# Binder swaps against a DUF3861 domain-containing protein

Target sequence: MPITVQDIKDHNDYYDITNFIADMKNSEYEKLLNKNAFFYSDAHGFIRHVLSDEPIATNKDQLNLLIKHLEKYRDKLDDTPILNKD

Starting binder: QSAAAIRKRNKRRFLMKQLSRALRQRAEPEGGGSNIYYIPNEPKRYPELLQTIDEYFQELGALLGISQARVDAIKAAARSTDPADVAALFDQ

Predicted starting complex, target first:
């Protein structure tokens, strides 16, 4: 079932997400991660994307491959803006 | 409709969606028909699944301001209700 604009509003209201992620302080972003706002582990231990419920990684090897792939993007990211520092 | 009422409605919708997803994981039959995003074997983390389901019921009860006795009745009724229809139990 496709993700709707209402699904995004529901998600953001539940998690009290009022700002674009690029405007968040690091502590605010970490709090959302700890509440499983973006990803969660299901009953099989699969890592799933919250909005779509699609699996992203289903075993340790897949998770390690995903982490390794994400590290490739580190050099494309900016340093934390001063306004986002705690 | 006030901004607070809209936010409460949206939180309810999110929680109902998450509850329905968790209940489908519990209700999936062993050896039954195909489910492309669910493995038919028993969930490894079944006790954690049951706790997650209970937490969604408690959170919905708190959000809606209904008694624990009512929440418990809804939980009992949900065991014989299609996961897609559980939201309707909260409207009574």
């Amino acid at each position: 079932m496709p993700i709707t604009v209402q699904d995004i509003k529901d998600h953001n209201d539940y998690y009290d997400i009022t700002n674009f992620i690029a405007d968040m302080k690091n502590s605010e972003y970490e709090k959302l991660l700890n509440k499983n706002a973006f990803f969660y582990s299901d009953a099989h231990g699969f890592i799933r994307h919250v909005l779509s419920d699609e699996p992203i990684a289903t075993n340790k090897d897949q998770l390690n491959l995903l982490i390794k792939h994400l590290e490739k993007y580190r050099d494309k990211l900016d340093d934390t803006p001063i306004l986002n520092k705690d | 409709q006030s901004a607070a009422a809209i936010r409460k409605r949206n939180k309810r919708r999110f929680l109902m969606k998450q509850l329905s997803r968790a209940l489908r994981q519990r209700a999936e039959p062993e050896g039954g028909g195909s489910n492309i995003y669910y493995i038919p074997n028993e969930p490894k983390r079944y006790p954690e699944l049951l706790q997650t389901i209970d937490e969604y019921f408690q959170e919905l009860g708190a959000l809606l301001g209904i008694s624990q006795a009512r929440v418990d009745a809804i939980k009992a009724a949900a065991r014989s209700t299609d996961p897609a229809d559980v939201a309707a139990l909260f409207d009574q």

Every structure and binding outcome here is a computational prediction, not a measurement.

## Step 1: F14M, L15Y, L49A

If the starting binder, our first reference, is edited from F to M at position 14, L to Y at 15 and L to A at 49, it is predicted to bind far less strongly. The variant finds no reliable placement. In helix 1 of the reference, F14 lies against target D10, H11, Y14, Y15 and V50, and L15 against target Y14. Helix 3's L49 meets target A43. Losing the broadly packed ring may matter, though no swap is tested alone.

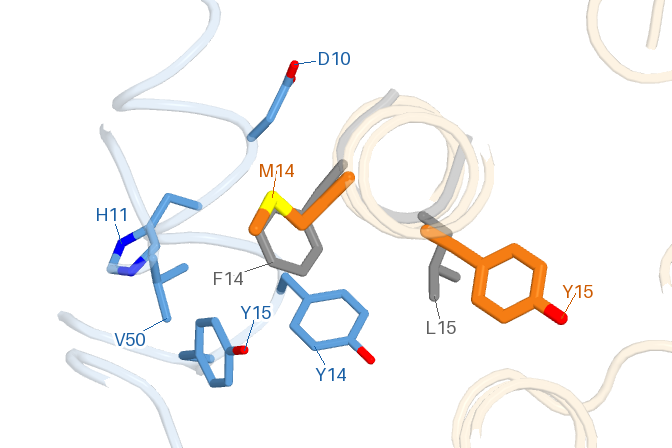
F14M and L15Y near target H11, Y14, Y15 and V50, with old side chains gray, new ones orange and target residues blue. Each close-up shows one of several predicted models, with close polar atoms joined by dashes; some don't hold up in repeat predictions, and the text doesn't count them.

## Step 2: R9Q, N10L, K17R

Modeled here are R to Q at position 9, N to L at 10 and K to R at 17, which appear to impair binding severely. The docking becomes uncertain. Binder R9 only grazes the target, but N10 hydrogen-bonds to target Q6 and D13, which leucine's side chain cannot do. Arginine keeps the charge that pairs binder K17 with target D7.

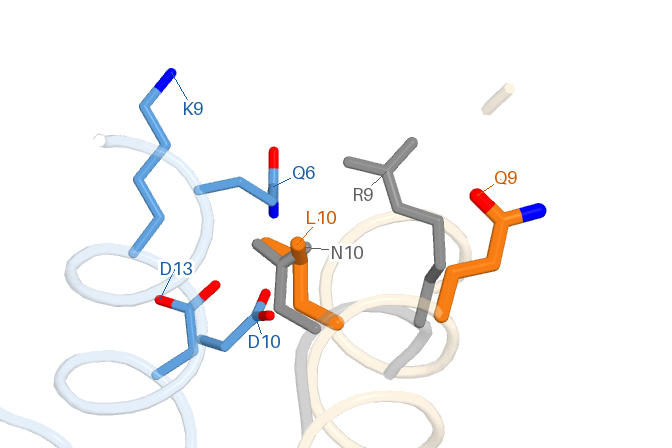
N10L and R9Q overlaid on the reference pose, near target Q6, D10 and D13.

## Step 3: R7T, R13T, I39F

R to T at positions 7 and 13, with I to F at 39, probably makes a much worse binder. No dependable complex emerges. The swaps remove helix 1 salt bridges, from R7 to target D13 and D16 and from R13 to target D10, and enlarge the helix 2 residue beside target F46. Their effects cannot be separated.

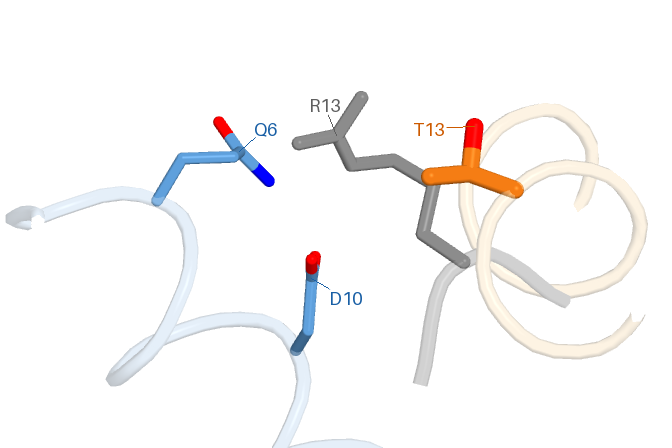
R13T overlaid on the reference pose, near target Q6 and D10.

## Step 4: R13W, Y38W, P43F

In the model, R to W at position 13, Y to W at 38 and P to F at 43 seem highly unfavorable to binding. The binder's position is unresolved. Its Y38 and P43 originally just brush target H44 and A43, respectively. Larger rings there, or beside acidic target D10 at position 13, may be hard to accommodate.

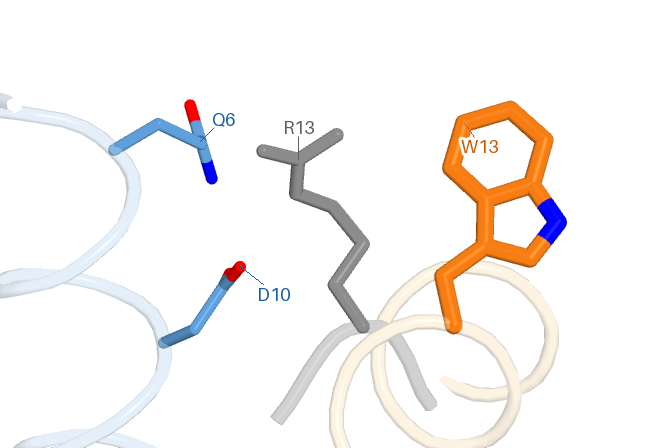
R13W near target Q6 and D10.

## Step 5: Q25Y, E42D, L49K

Q to Y at position 25, E to D at 42 and L to K at 49 together sharply impair predicted binding. No trustworthy arrangement results. Binder Q25 and E42 make only glancing contacts around target D42 to H44, while L49 rests on target A43. These modest contacts do not explain so large a drop.

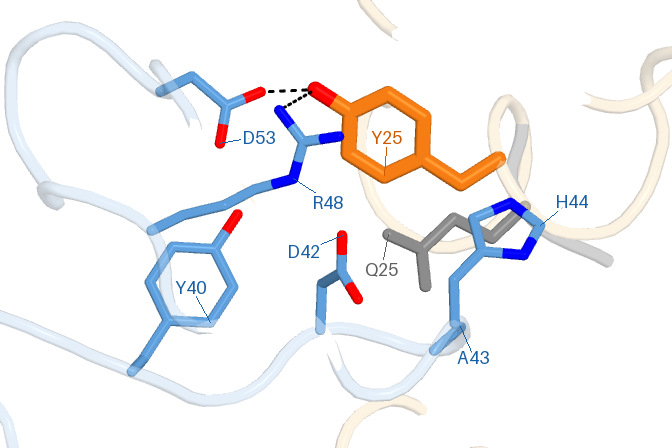
Q25Y near target Y40, D42, A43 and R48.

## Step 6: R7W, Q25L, E59K

With R to W at position 7, Q to L at 25 and E to K at 59, the binder is expected to bind much less strongly. Its placement is unclear. Tryptophan cannot form R7's salt bridges, and leucine makes position 25 nonpolar. Lysine reverses the charge of helix 3's E59, probably ending its hydrogen bond to target Y14.

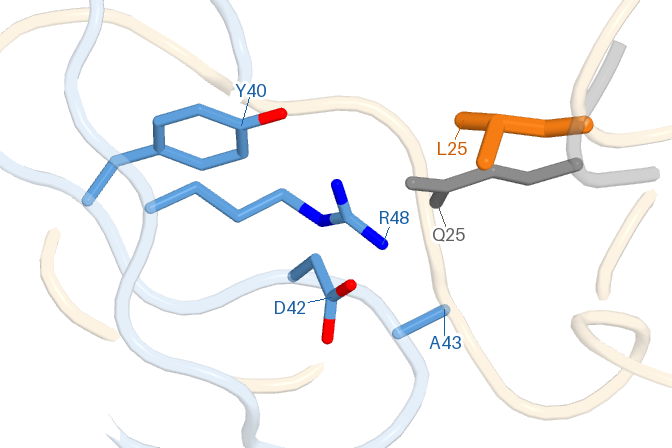
Q25L overlaid on the reference pose, near target Y40, D42, A43 and R48.

## Step 7: K17L, R21G, R45N

K to L at position 17, R to G at 21 and R to N at 45 appear to greatly weaken modeled binding. No convincing pose remains. Binder K17 and R21 normally pair with target D7 and D53, and R21 also hydrogen-bonds to the backbone of target V50 and L51. Neither replacement can do this, and glycine may loosen helix 1. The third swap shortens a loop residue bonded to target S41.

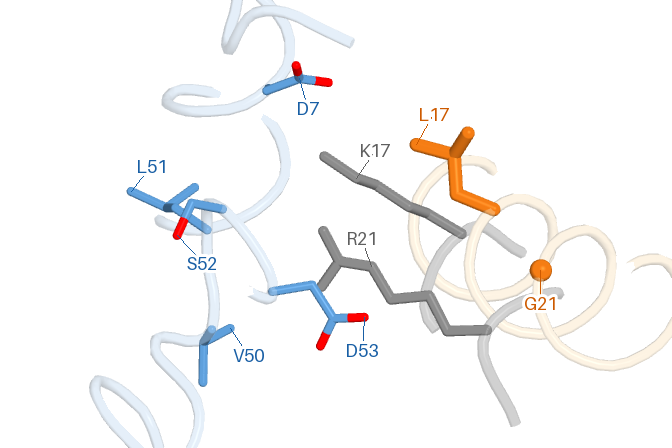
R21G and K17L overlaid on the reference pose, near target D7, V50, L51 and D53.

## Step 8: R7A, R9S, R45K

R to A at position 7, R to S at 9 and R to K at 45 likely give a far poorer binder. The model settles on no firm complex. Helix 1 loses two positive charges facing an acidic surface, and lysine may not reproduce binder R45's hydrogen bond to target S41.

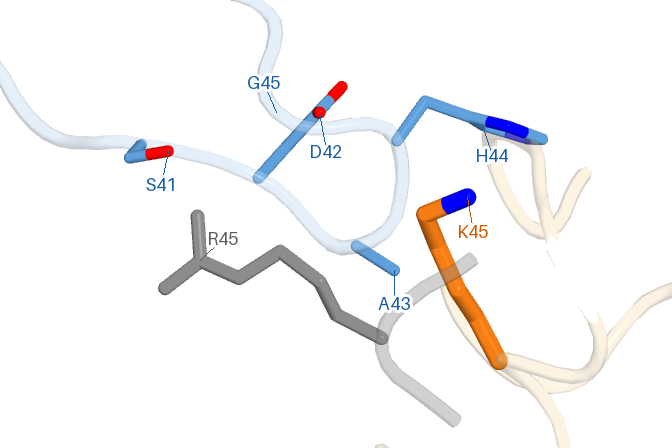
R45K overlaid on the reference pose, near target S41, D42 and A43.

## Step 9: N10T, K17I, K44P

Placed in the reference, N to T at position 10, K to I at 17 and K to P at 44 seem very unfavorable to predicted binding. The binding mode is undetermined. Threonine may fall short of N10's partners, target Q6 and D13, and isoleucine cannot pair with target D7. Proline stiffens the binder loop beside target A43 and H44.

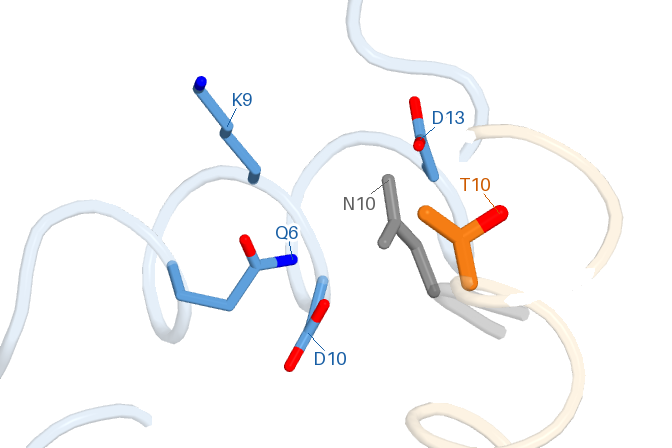
N10T overlaid on the reference pose, near target Q6, D10 and D13.

## Step 10: P29V, P40E, R45N

P to V at position 29, P to E at 40 and R to N at 45 improve predicted binding, and all three enter the reference. Binder N45 keeps arginine's contacts with target S41 and A43 and adds a hydrogen bond to the backbone of target D42, a fit that plausibly suits a short amide. Binder K44 now packs against target H44, while L49 leaves target A43.

V29 hardly reaches the target and E40 has no steady contact, but removing prolines could help the binder's helices. Since N45 works here, step 7's loss more likely involves position 17 or 21.

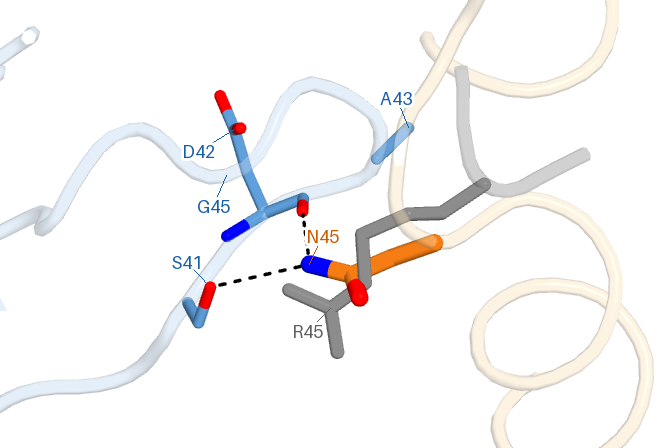
R45N near target S41, D42, A43 and G45.

## Step 11: Q1M, I6R, Q18M

Edited from Q to M at position 1, I to R at 6 and Q to M at 18, the binder is predicted to bind more strongly and becomes the reference. The contacts do not explain why. Position 1 stays clear of the target, while 6 and 18 still only skim target D13 and V50, respectively. Binder R21 even loses its hydrogen bond to target L51.

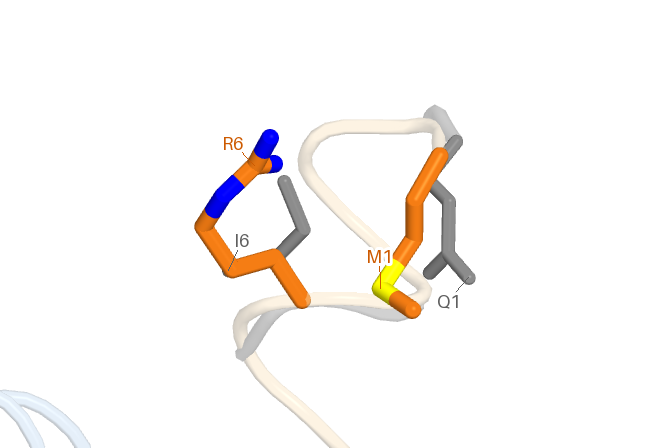
I6R and Q1M, with no target residue close enough to draw.

## Step 12: R7H, N45Y, E59M

This model has R to H at position 7, N to Y at 45 and E to M at 59, which appear to impair binding greatly. Binder H7 reaches the backbone of target D13 but loses the salt bridge to target D16. Y45 packs against target A43 and G45 without any of asparagine's hydrogen bonds, and M59 gives up the bond to target Y14. New packing elsewhere apparently cannot offset these polar losses.

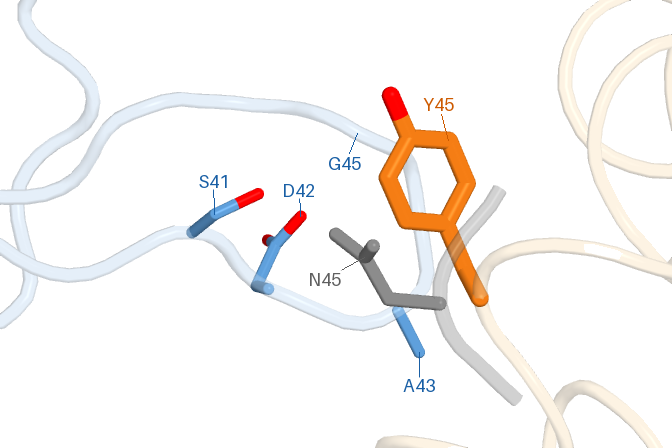
N45Y near target S41, D42, A43 and G45.

## Step 13: R7K, R13A, Y56L

R to K at position 7, R to A at 13 and Y to L at 56 are probably neutral for predicted binding, and the reference stays. Binder K7 preserves the packing on target D13 and the salt bridge to target D16. A13 loses the salt bridge to target D10, and L56 loses a faint contact with target Y14. Both seem dispensable in this combination.

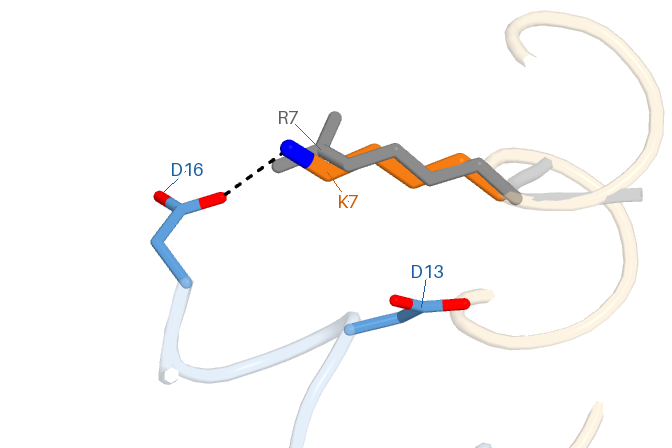
R7K near target D13 and D16.

## Step 14: R7L, R13Y, R21S

R to L at position 7, R to Y at 13 and R to S at 21 seem strongly unfavorable to modeled binding. No credible docking survives. Salt bridges to target D16, D10 and D53 are all ruled out. Given step 13, the D16 and D53 pairs are likelier to matter, though tyrosine's bulk could contribute.

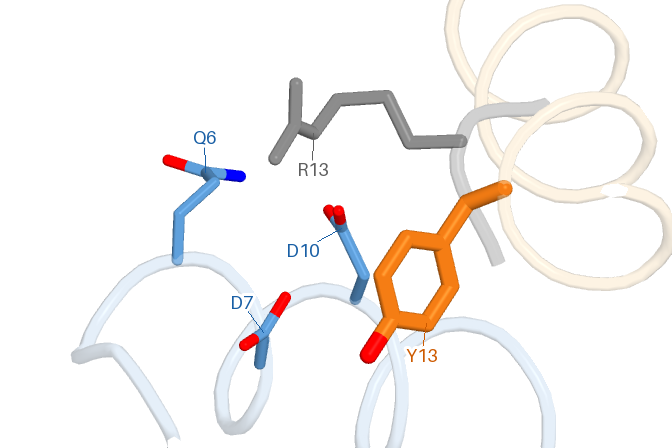
R13Y near target Q6, D7 and D10.

## Step 15: F14H, A27R, V29P

F to H at position 14, A to R at 27 and V back to P at 29 impair predicted binding. Binder H14 retains target D10, H11 and Y14 but loses Y15 and V50, suggesting that a smaller, polar ring fills this site less well. Binder R27 and P29 make no steady contact, and N45 loses its bonds to target S41 and D42.

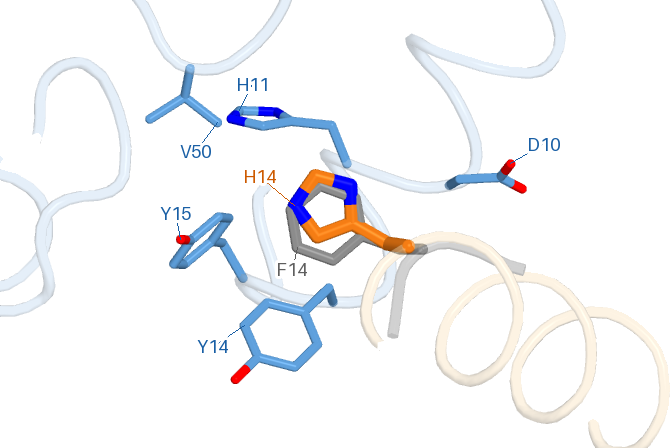
F14H near target D10, H11, Y14, Y15 and V50.

## Step 16: M18H, Y37A, P43M

With M to H at position 18, Y to A at 37 and P to M at 43, the binder is expected to bind far less strongly. H18 packs more closely on target V50, but binder positions 37 and 43 lose target F46 and H44, respectively. The pose shifts, and binder Q25 and K44 lose hydrogen bonds to target A43. The ring and proline may help seat this part of the binder.

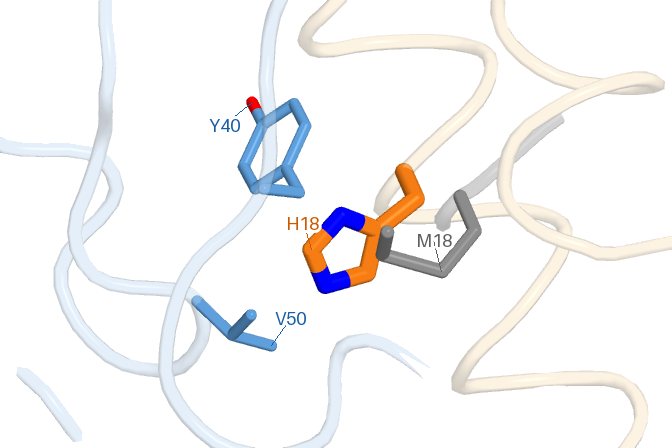
M18H near target Y40 and V50.

## The final design

The best design comes from step 11 and carries M1, R6, M18, V29, E40 and N45. Its interface is modeled with confidence, and its predicted binding is far better than the start's.

Final sequence: MSAAARRKRNKRRFLMKMLSRALRQRAEVEGGGSNIYYIENEPKNYPELLQTIDEYFQELGALLGISQARVDAIKAAARSTDPADVAALFDQ

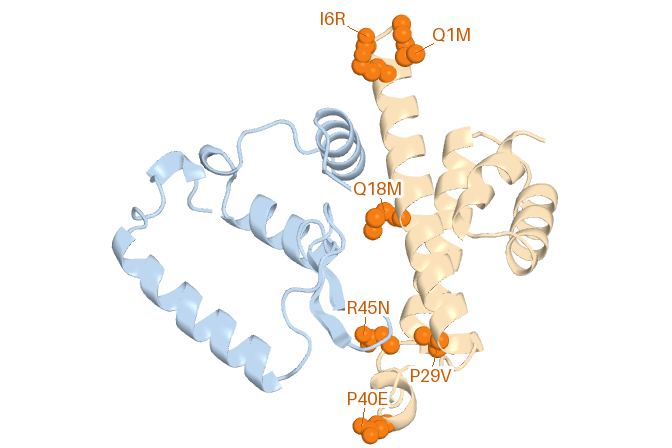
The final complex, with the target pale blue, the binder pale orange and changed side chains as orange spheres.

## What the target wants

Because swaps come in threes, these preferences are inferences. Along binder helix 1, the predictions favor positive side chains at 7 (R or K), 17 (K) and 21 (R), facing target D16, D7 and D53. They also favor an amide at 10 for target Q6 and D13, and phenylalanine at 14 reaching target Y14, Y15 and V50. Position 13 tolerates alanine.

Around target Y40 to F46, they favor binder Q25 and N45 for hydrogen bonds, Y37, Y38 and P43 for packing, and K44 for both. Binder E59 supplies a hydrogen bond to target Y14.

The predictions argue against neutralizing positions 7, 17 or 21, replacing hydrogen-bonding residues with hydrophobic ones, and putting large rings at 13, 43 or 45.